# Redesigning a nanobody against a phosphorelay intermediate protein

The target, a phosphorelay intermediate protein from Dikarya: MTTLESLPEDVIDIEVFGQLLEMDEEDEREFSQSLVWNYFEQAESTFASMDTALAEKNLQELSTLGHFLKGSSAAVGVIKVRDSCEAMQHYGKQFDADADSPIDEETALSKLTQRLSSVKEEYREAEKVLRTFFGA

The starting binder, a 113-residue nanobody: DVQLQASGGGSVQAGGSLRLSCVASQNIERFMAMGWYRQVPGSQRERVALIVYRLTSYAGSVEGRFTISRDNAKNSIYLQMNNLKPEDSAVYYCRAYGAGSYWGQGTQVTVSS

The predicted pose of the binder on its target:
């Protein structure tokens, strides 16, 4: 049986995810699991939209999509995806938040290309952890 | 100190639609989640729909027919109920989750054959 405390803390924000679980009736996980599955659907749809936006070099759309998935990831407690989406939100605005500096379009597209690839891997890690937690 | 006011219930024929509204006395962004429940006399309250940020969850019996939504500017959530069935007849309650659980007054939905 997977317990909340056994979840990897560098992948899942235990405090946030635990609050989500509190919305279930006692020992049932029906609604929390359904919310997490909705997050999986939104994340996968968002990644597909990001692929399209990147192919079109649409930085503003990438920033919008990053902001969107950052919020959903934060609501579930998926730490790495939340942080990567925040970085991508700023790259789409031609800004590197870690360096606290503006970047040109070509640099932004390069950083977005690399970050989109890594955030998909971070997502797959979180997805596996959460599916195991719910026994599916 | 949190007040939730549900409205929009009524009587409709099977196949019809209704839209429920729930207005909060405070900014709904402060709640972690909000949702709709329903109760038939003699039964426990049943969870119908839940919304957390942009994530939604539905009871299997209403999925594809009901849609929960949120309007932060109006401090409201809604339940759009389409293709209503007699089995959907119940008192509907809205609920907010935060540093506690808050319930609205019920609104009656009656679906006739």
């Amino acid at each position: 049986m997977t317990t909340l405390e056994s979840l990897p803390e560098d992948v899942i924000d235990i405090e946030v995810f635990g609050q989500l679980l509190e919305m279930d009736e006692e020992d049932e996980r029906e609604f929390s699991q359904s919310l997490v599955w909705n997050y999986f659907e939104q994340a996968e749809s968002t990644f597909a939209s990001m692929d399209t936006a990147l192919a079109e070099k649409n930085l503003q759309e990438l920033s919008t999509l990053g902001h969107f998935l950052k919020g959903s990831s934060a609501a579930v407690g998926v730490i790495k995806v939340r942080d990567s989406c925040e970085a991508m939100q700023h790259y789409g605005k031609q800004f590197d938040a870690d360096a606290d500096s503006p970047i040109d379009e070509e640099t932004a597209l390069s950083k977005l290309t690399q970050r989109l690839s890594s955030v998909k891997e971070e997502y797959r890690e979180a997805e596996k952890v959460l599916r195991t937690f719910f026994g599916a | 100190d949190v007040q939730l006011q549900a409205s929009g219930g009524g009587s409709v024929q099977a196949g019809g639609s209704l839209r429920l509204s729930c207005v909060a006395s405070q900014n709904i962004e402060r709640f972690m989640a909000m949702g709709w429940y329903r109760q038939v006399p003699g039964s426990q309250r049943e969870r119908v729909a839940l919304i957390v940020y942009r994530l939604t969850s539905y009871a299997g019996s209403v999925e594809g027919r009901f849609t929960i939504s949120r309007d932060n500017a109006k401090n409201s959530i809604y339940l759009q109920m389409n293709n209503l069935k007699p089995e959907d007849s119940a008192v509907y309650y809205c609920r907010a989750y935060g540093a506690g659980s808050y319930w609205g007054q019920g609104t009656q939905v009656t679906v006739s054959s």

The site is mostly helical. Target L20, M23, F31, L35, Y39 and F68 offer hydrophobic surface, S34, N38 and Q42 offer hydrogen bonds, and a loop adds acidic D24 and E25. The binder meets it mainly through CDR2, with help from CDR1, framework R47 and CDR3 Y97.

Numbering is sequential along each chain, not by an antibody scheme, and residues are the binder's unless assigned to the target. Every structure and binding outcome here comes from computation rather than experiment. Each step modifies the parent sequence, the best design so far.

## Step 1: V52->T and Y53->E

In CDR2, V52 rests against target M23 and L35, and Y53 against target G71 and S72. Are these replacements predicted to hurt binding?

Result: Yes, predicted binding suffers badly. The binder adopts a different pose, with T52 on target F31 and E53 lacking a stable partner. Added polarity may disfavor the original packing, though neither replacement can be blamed alone.

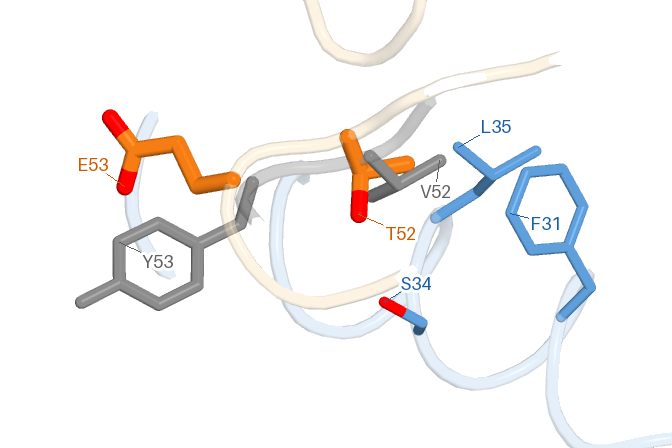
V52->T and Y53->E near target F31, S34 and L35, with the old binder laid onto the new pose (old side chains gray, new orange, target residues blue). The close-ups each come from a single predicted structure, whose polar contacts are dashed; some don't hold up in repeat predictions, and the text doesn't count them.

## Step 2: R54->Y and L55->E

R54 touches target F68 and forms a backbone hydrogen bond to target Q42, while L55 lies against target N38 and Y39. Which way does predicted affinity move?

Result: Sharply downward in the model. No reliable pose emerges, so the new contacts are unknown. One plausible cost is placing a charge where leucine covers an aromatic ring.

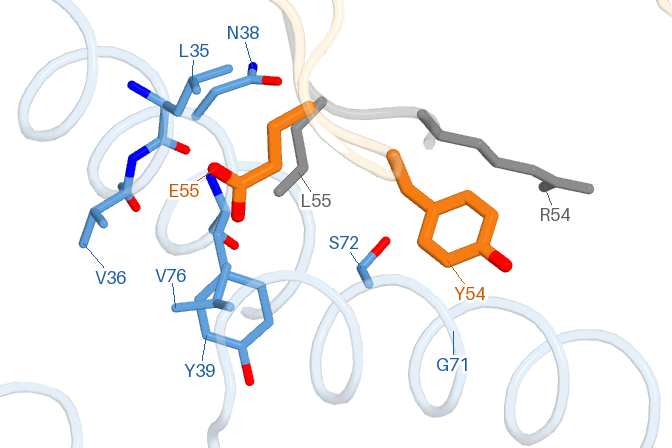
R54->Y and L55->E laid onto the earlier pose, near target L35, N38, Y39 and S72.

## Step 3: Y53->F and L55->A

Y53 covers target G71 and S72, and L55 meets target N38 and Y39. Which is expected to bind more tightly, the variant or the parent sequence?

Result: The parent sequence, by a wide predicted margin. The variant cannot be placed with confidence. Losing most of the leucine side chain seems costlier than losing a hydroxyl, but this step does not separate them.

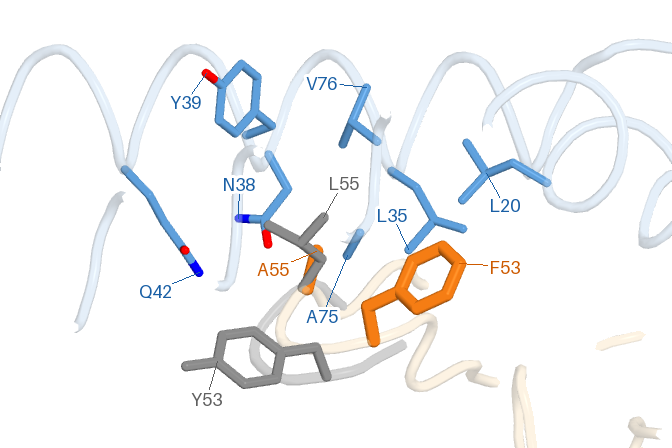
Y53->F and L55->A laid onto the earlier pose, near target L35, N38, Y39 and Q42.

## Step 4: Y53->P and Y58->R

Y53 lies over target G71 and S72, whereas Y58 only grazes target F31 and S34. True or false: these replacements change predicted binding very little.

Result: False; modelled binding deteriorates greatly. Neither new residue holds a contact. R54 shifts from target F68 to G71, and S57 loses its hydrogen bond to target S34 and its contact with target L35. Proline may distort CDR2, although arginine could contribute.

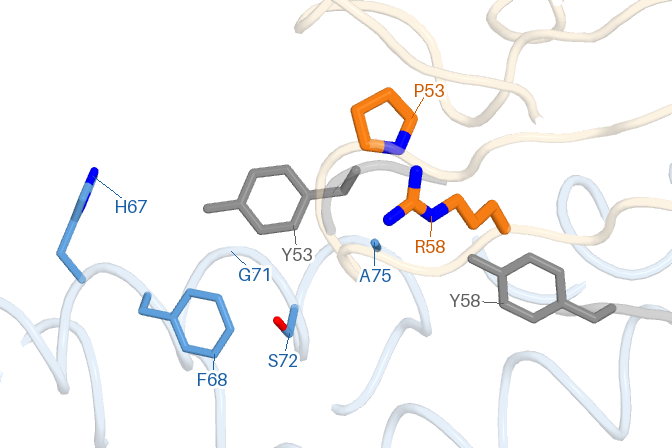
Y53->P and Y58->R, shown with target H67, F68, G71, S72 and A75.

## Step 5: R54->V

R54 contacts target F68 and, through its backbone, target Q42. Would the variant be expected to bind better or worse?

Result: Neither; predicted binding is about the same, and the parent sequence stays. V54 still touches target F68, though the hydrogen bond is gone. Arginine's length and charge appear dispensable here.

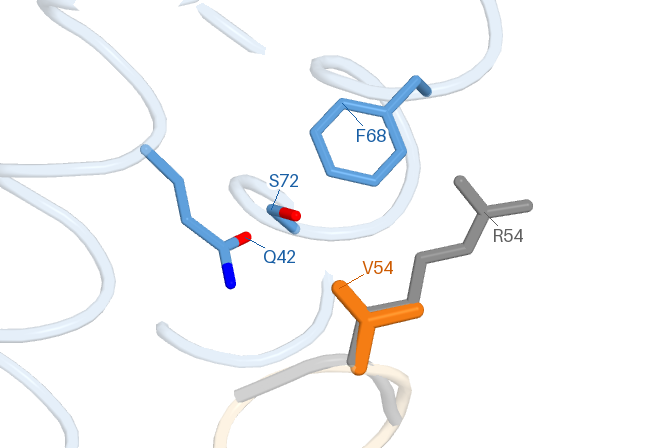
R54->V beside target Q42, F68 and S72.

## Step 6: T56->Q and S57->I

The T56 backbone hydrogen-bonds to target N38. S57 nestles against target F31, S34 and L35, hydrogen-bonding to that serine. Does this pair harm modelled binding?

Result: Yes, modelled binding suffers severely. Q56 keeps the backbone bond, and I57 touches the same three residues without a hydrogen bond. M32 moves from target M23 to L20, and L55 gains target L35 and Q42. These shifts suggest that added bulk displaces the binder.

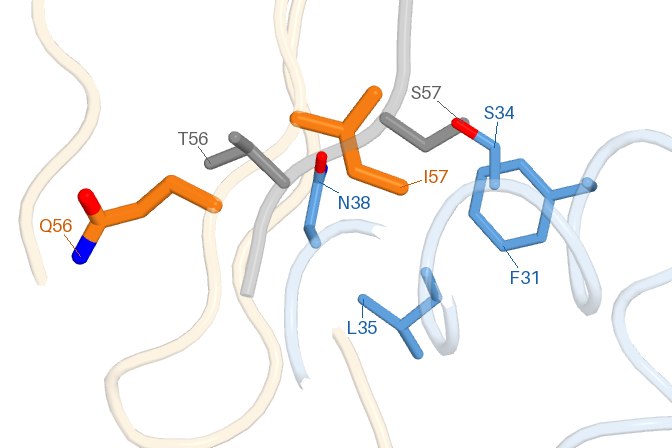
T56->Q and S57->I beside target F31, S34, L35 and N38.

## Step 7: M32->V and T56->L

M32, in CDR1, leans on target Q19 and M23; T56 bonds through its backbone to target N38. In which direction does computed affinity go?

Result: Nowhere much; computed affinity holds, and neither replacement is kept. V32 only brushes target Q19, while L56 preserves the backbone bond, which needs no particular side chain. The contacts do not explain why reduced packing at position 32 goes unpunished.

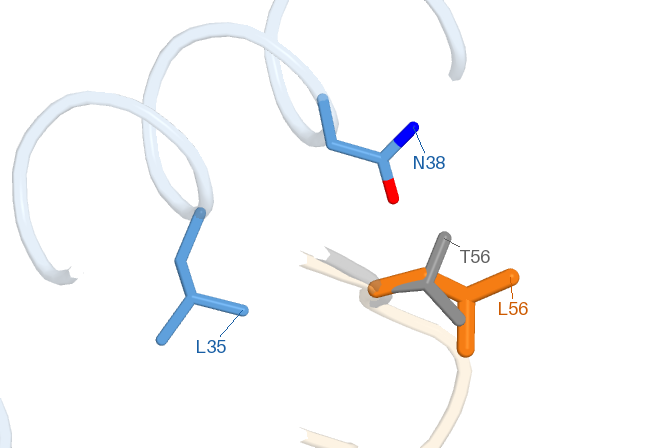
T56->L beside target L35 and N38.

## Step 8: S57->N

S57 sits against target F31, S34 and L35, with a hydrogen bond to target S34. Which binds more tightly in the model, variant or parent sequence?

Result: The parent sequence is predicted to bind more tightly. N57 keeps the hydrogen bond but packs against only target F31 and L35. M32 again trades target M23 for L20, L55 reaches target Q42, and Y97 hydrogen-bonds to target E22. Even a modestly larger polar residue seems to crowd position 57.

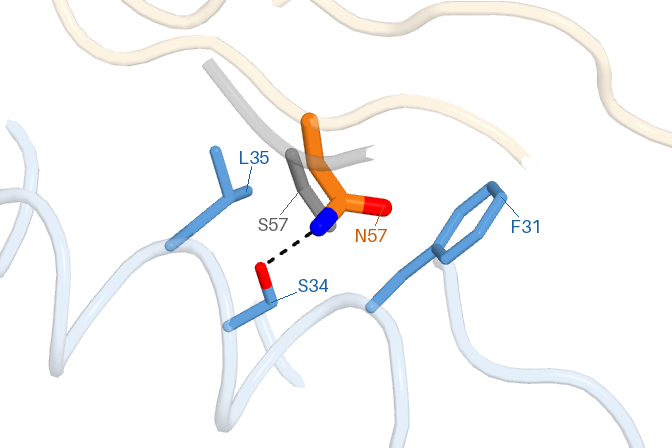
S57->N beside target F31, S34 and L35.

## Step 9: Y53->I and S57->L

Y53 faces target G71 and S72, and S57 faces target F31, S34 and L35. True or false: computed binding hardly changes.

Result: False; computed binding falls steeply. There is no trustworthy pose to inspect. Crowding at position 57 would fit the earlier steps, though isoleucine at 53 may also matter.

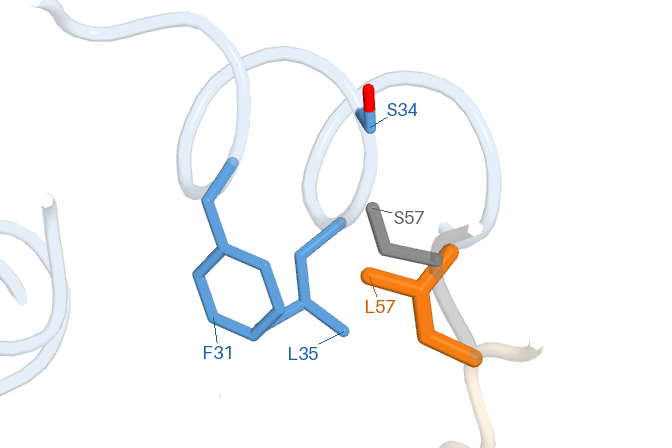
S57->L with target F31, S34 and L35.

## Step 10: L50->I and V52->F

In CDR2, L50 contacts target M23 and F31, and V52 contacts target M23 and L35. Should we expect better or worse binding?

Result: Worse than the parent sequence, by prediction. I50 retains only target F31, while F52 spreads across target L20, M23, L35 and A75. More contacts need not mean a better fit: the ring may be too large, or I50 may cover target M23 too poorly.

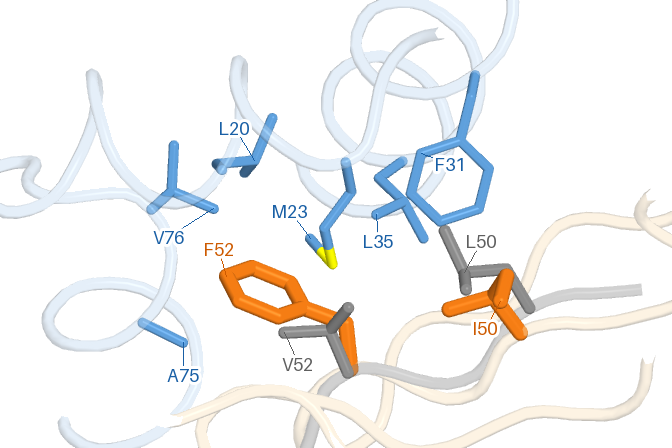
L50->I and V52->F among target L20, M23, F31, L35 and A75.

## Step 11: Y53->E

Y53 rests on target G71 and S72. Is this replacement alone predicted to hurt binding?

Result: No, it is essentially neutral in the model, and the parent sequence stays. E53 touches target A75 instead. The loss in step 1 therefore probably reflects V52->T, alone or in combination.

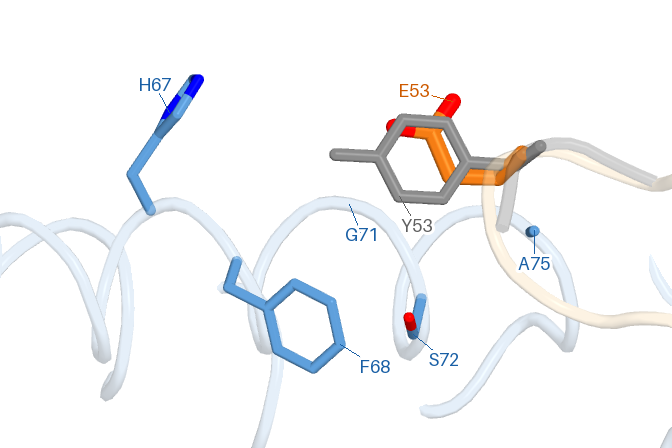
Y53->E near target H67, F68, G71, S72 and A75.

## Step 12: R54->A and S57->A

R54 engages target Q42 and F68; S57 touches target F31 and L35 and hydrogen-bonds to target S34. Which way does modelled affinity shift?

Result: Upward in the model, and this variant becomes the parent sequence. A54 keeps both the backbone bond and the packing. A57 fits against target F31, S34 and L35 without a hydroxyl. A small nonpolar group probably suits this tight, largely hydrophobic spot, though the gain belongs to the pair.

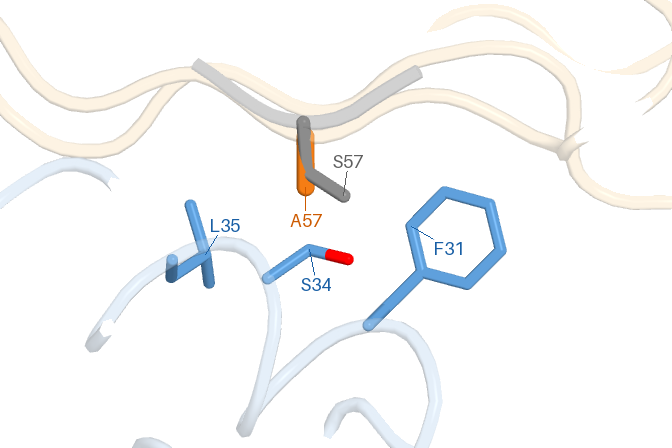
S57->A beside target F31, S34 and L35.

## Step 13: L50->F and T56->N

L50 lies on target M23 and F31, and the T56 backbone bonds to target N38. Which has the tighter predicted binding, this variant or the new parent sequence?

Result: The prediction favors the parent sequence. F50 and N56 keep the same partners, so the contacts leave the decline unexplained.

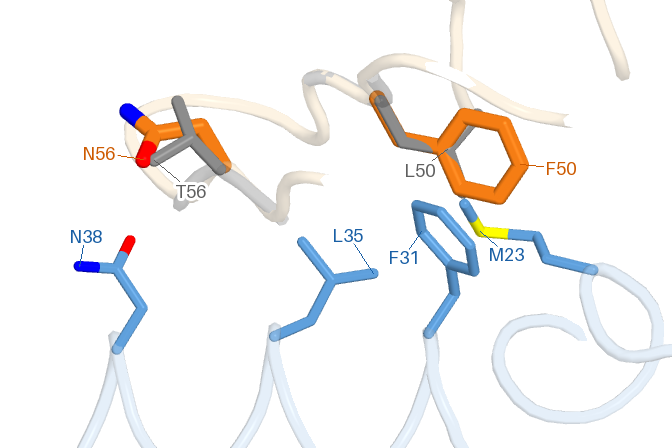
L50->F and T56->N near target M23, F31, L35 and N38.

## Step 14: L50->W and Y53->F

L50 meets target M23 and F31, while Y53 meets target G71 and S72. True or false: expected binding changes very little.

Result: True; expected binding is similar, and the parent sequence stands. W50 keeps both partners and F53 adds target F68. M32 gains target L20, and R47 forms a salt bridge with target D27. Position 50 apparently has room for a ring, so bulk alone is unlikely to explain step 13.

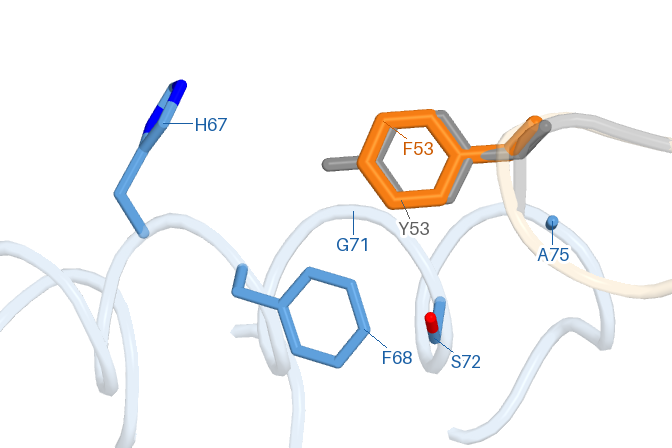
Y53->F near target H67, F68, G71, S72 and A75.

## Step 15: L55->I and T56->L

L55 presses against target N38 and Y39, beside the backbone bond from T56 to target N38. Would modelled binding be better or worse?

Result: Worse, according to the model. I55 adds target L35 and S72, and L56 keeps the bond. Target L20 gains contact with M32 but loses the one it has with V52 in the parent sequence. Since T56->L appears in a neutral pair in step 7, isoleucine's branching near the backbone is the likelier cause.

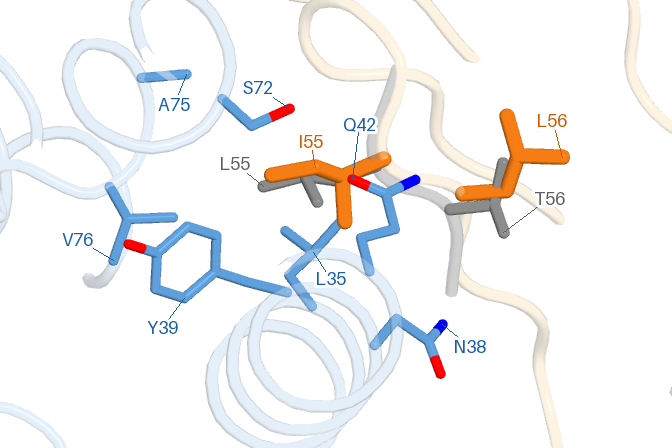
L55->I and T56->L near target L35, N38, Y39 and S72.

## Step 16: M32->F

M32 reaches from CDR1 to target Q19 and M23. Does this replacement damage predicted binding?

Result: No, it is predicted to help, and it joins the parent sequence. F32 covers target Q19, L20 and M23, while V52 lets go of target L20. A broad, rigid ring probably fits this helix face better than flexible methionine.

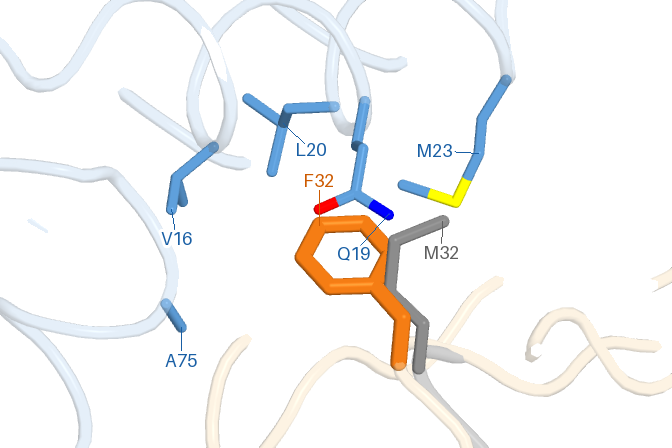
M32->F beside target V16, Q19, L20, M23 and A75.

## Step 17: R30->D and A33->G

In CDR1, R30 has no lasting target contact, and A33 touches target M23. Where does computed affinity move?

Result: Computed affinity rises, and both replacements are kept. D30 also lacks a steady partner, G33 only skims target M23, and V52 regains target L20. The loop may settle differently, or reduced positive charge may matter, but the contacts offer no clear explanation.

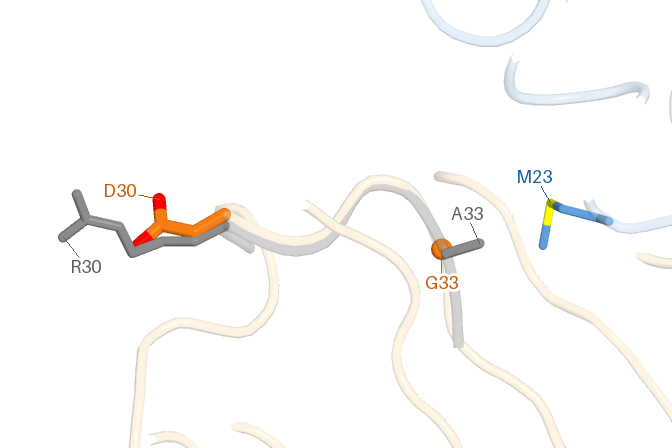
R30->D and A33->G with target M23.

## The final design

The best design carries R30->D, M32->F, A33->G, R54->A and S57->A: DVQLQASGGGSVQAGGSLRLSCVASQNIEDFFGMGWYRQVPGSQRERVALIVYALTAYAGSVEGRFTISRDNAKNSIYLQMNNLKPEDSAVYYCRAYGAGSYWGQGTQVTVSS

It is predicted to bind far better than the start, with a confidently modelled interface.

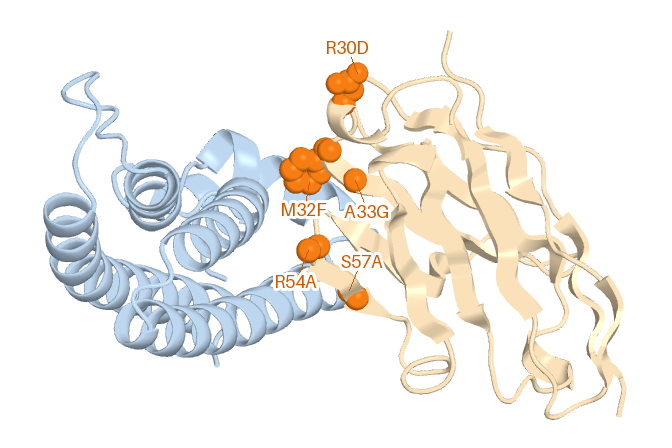
The final complex, with the target pale blue, the binder pale orange and side chains that differ from the start as orange spheres.

## What this target wants from a binder

The predictions favor hydrophobic cover around target L20, M23 and F31, shared among an aromatic F32, aliphatic L50 and V52, and Y97. Alongside them, R47 forms a salt bridge with target E25 and hydrogen-bonds to the backbone of target M23. D30 and G33 are favored as a pair.

In CDR2, they favor leucine at 55 against target N38 and Y39, and a very small residue at 57. Positions 54 and 56 bond to target Q42 and N38 through the backbone, so alanine and threonine suffice. Position 53 is more permissive, accepting glutamate in place of tyrosine.

The predictions argue against enlarging position 57. With less certainty, because the evidence comes from paired replacements, they also disfavor replacing L55, putting a polar or bulky residue at 52, and introducing proline at 53.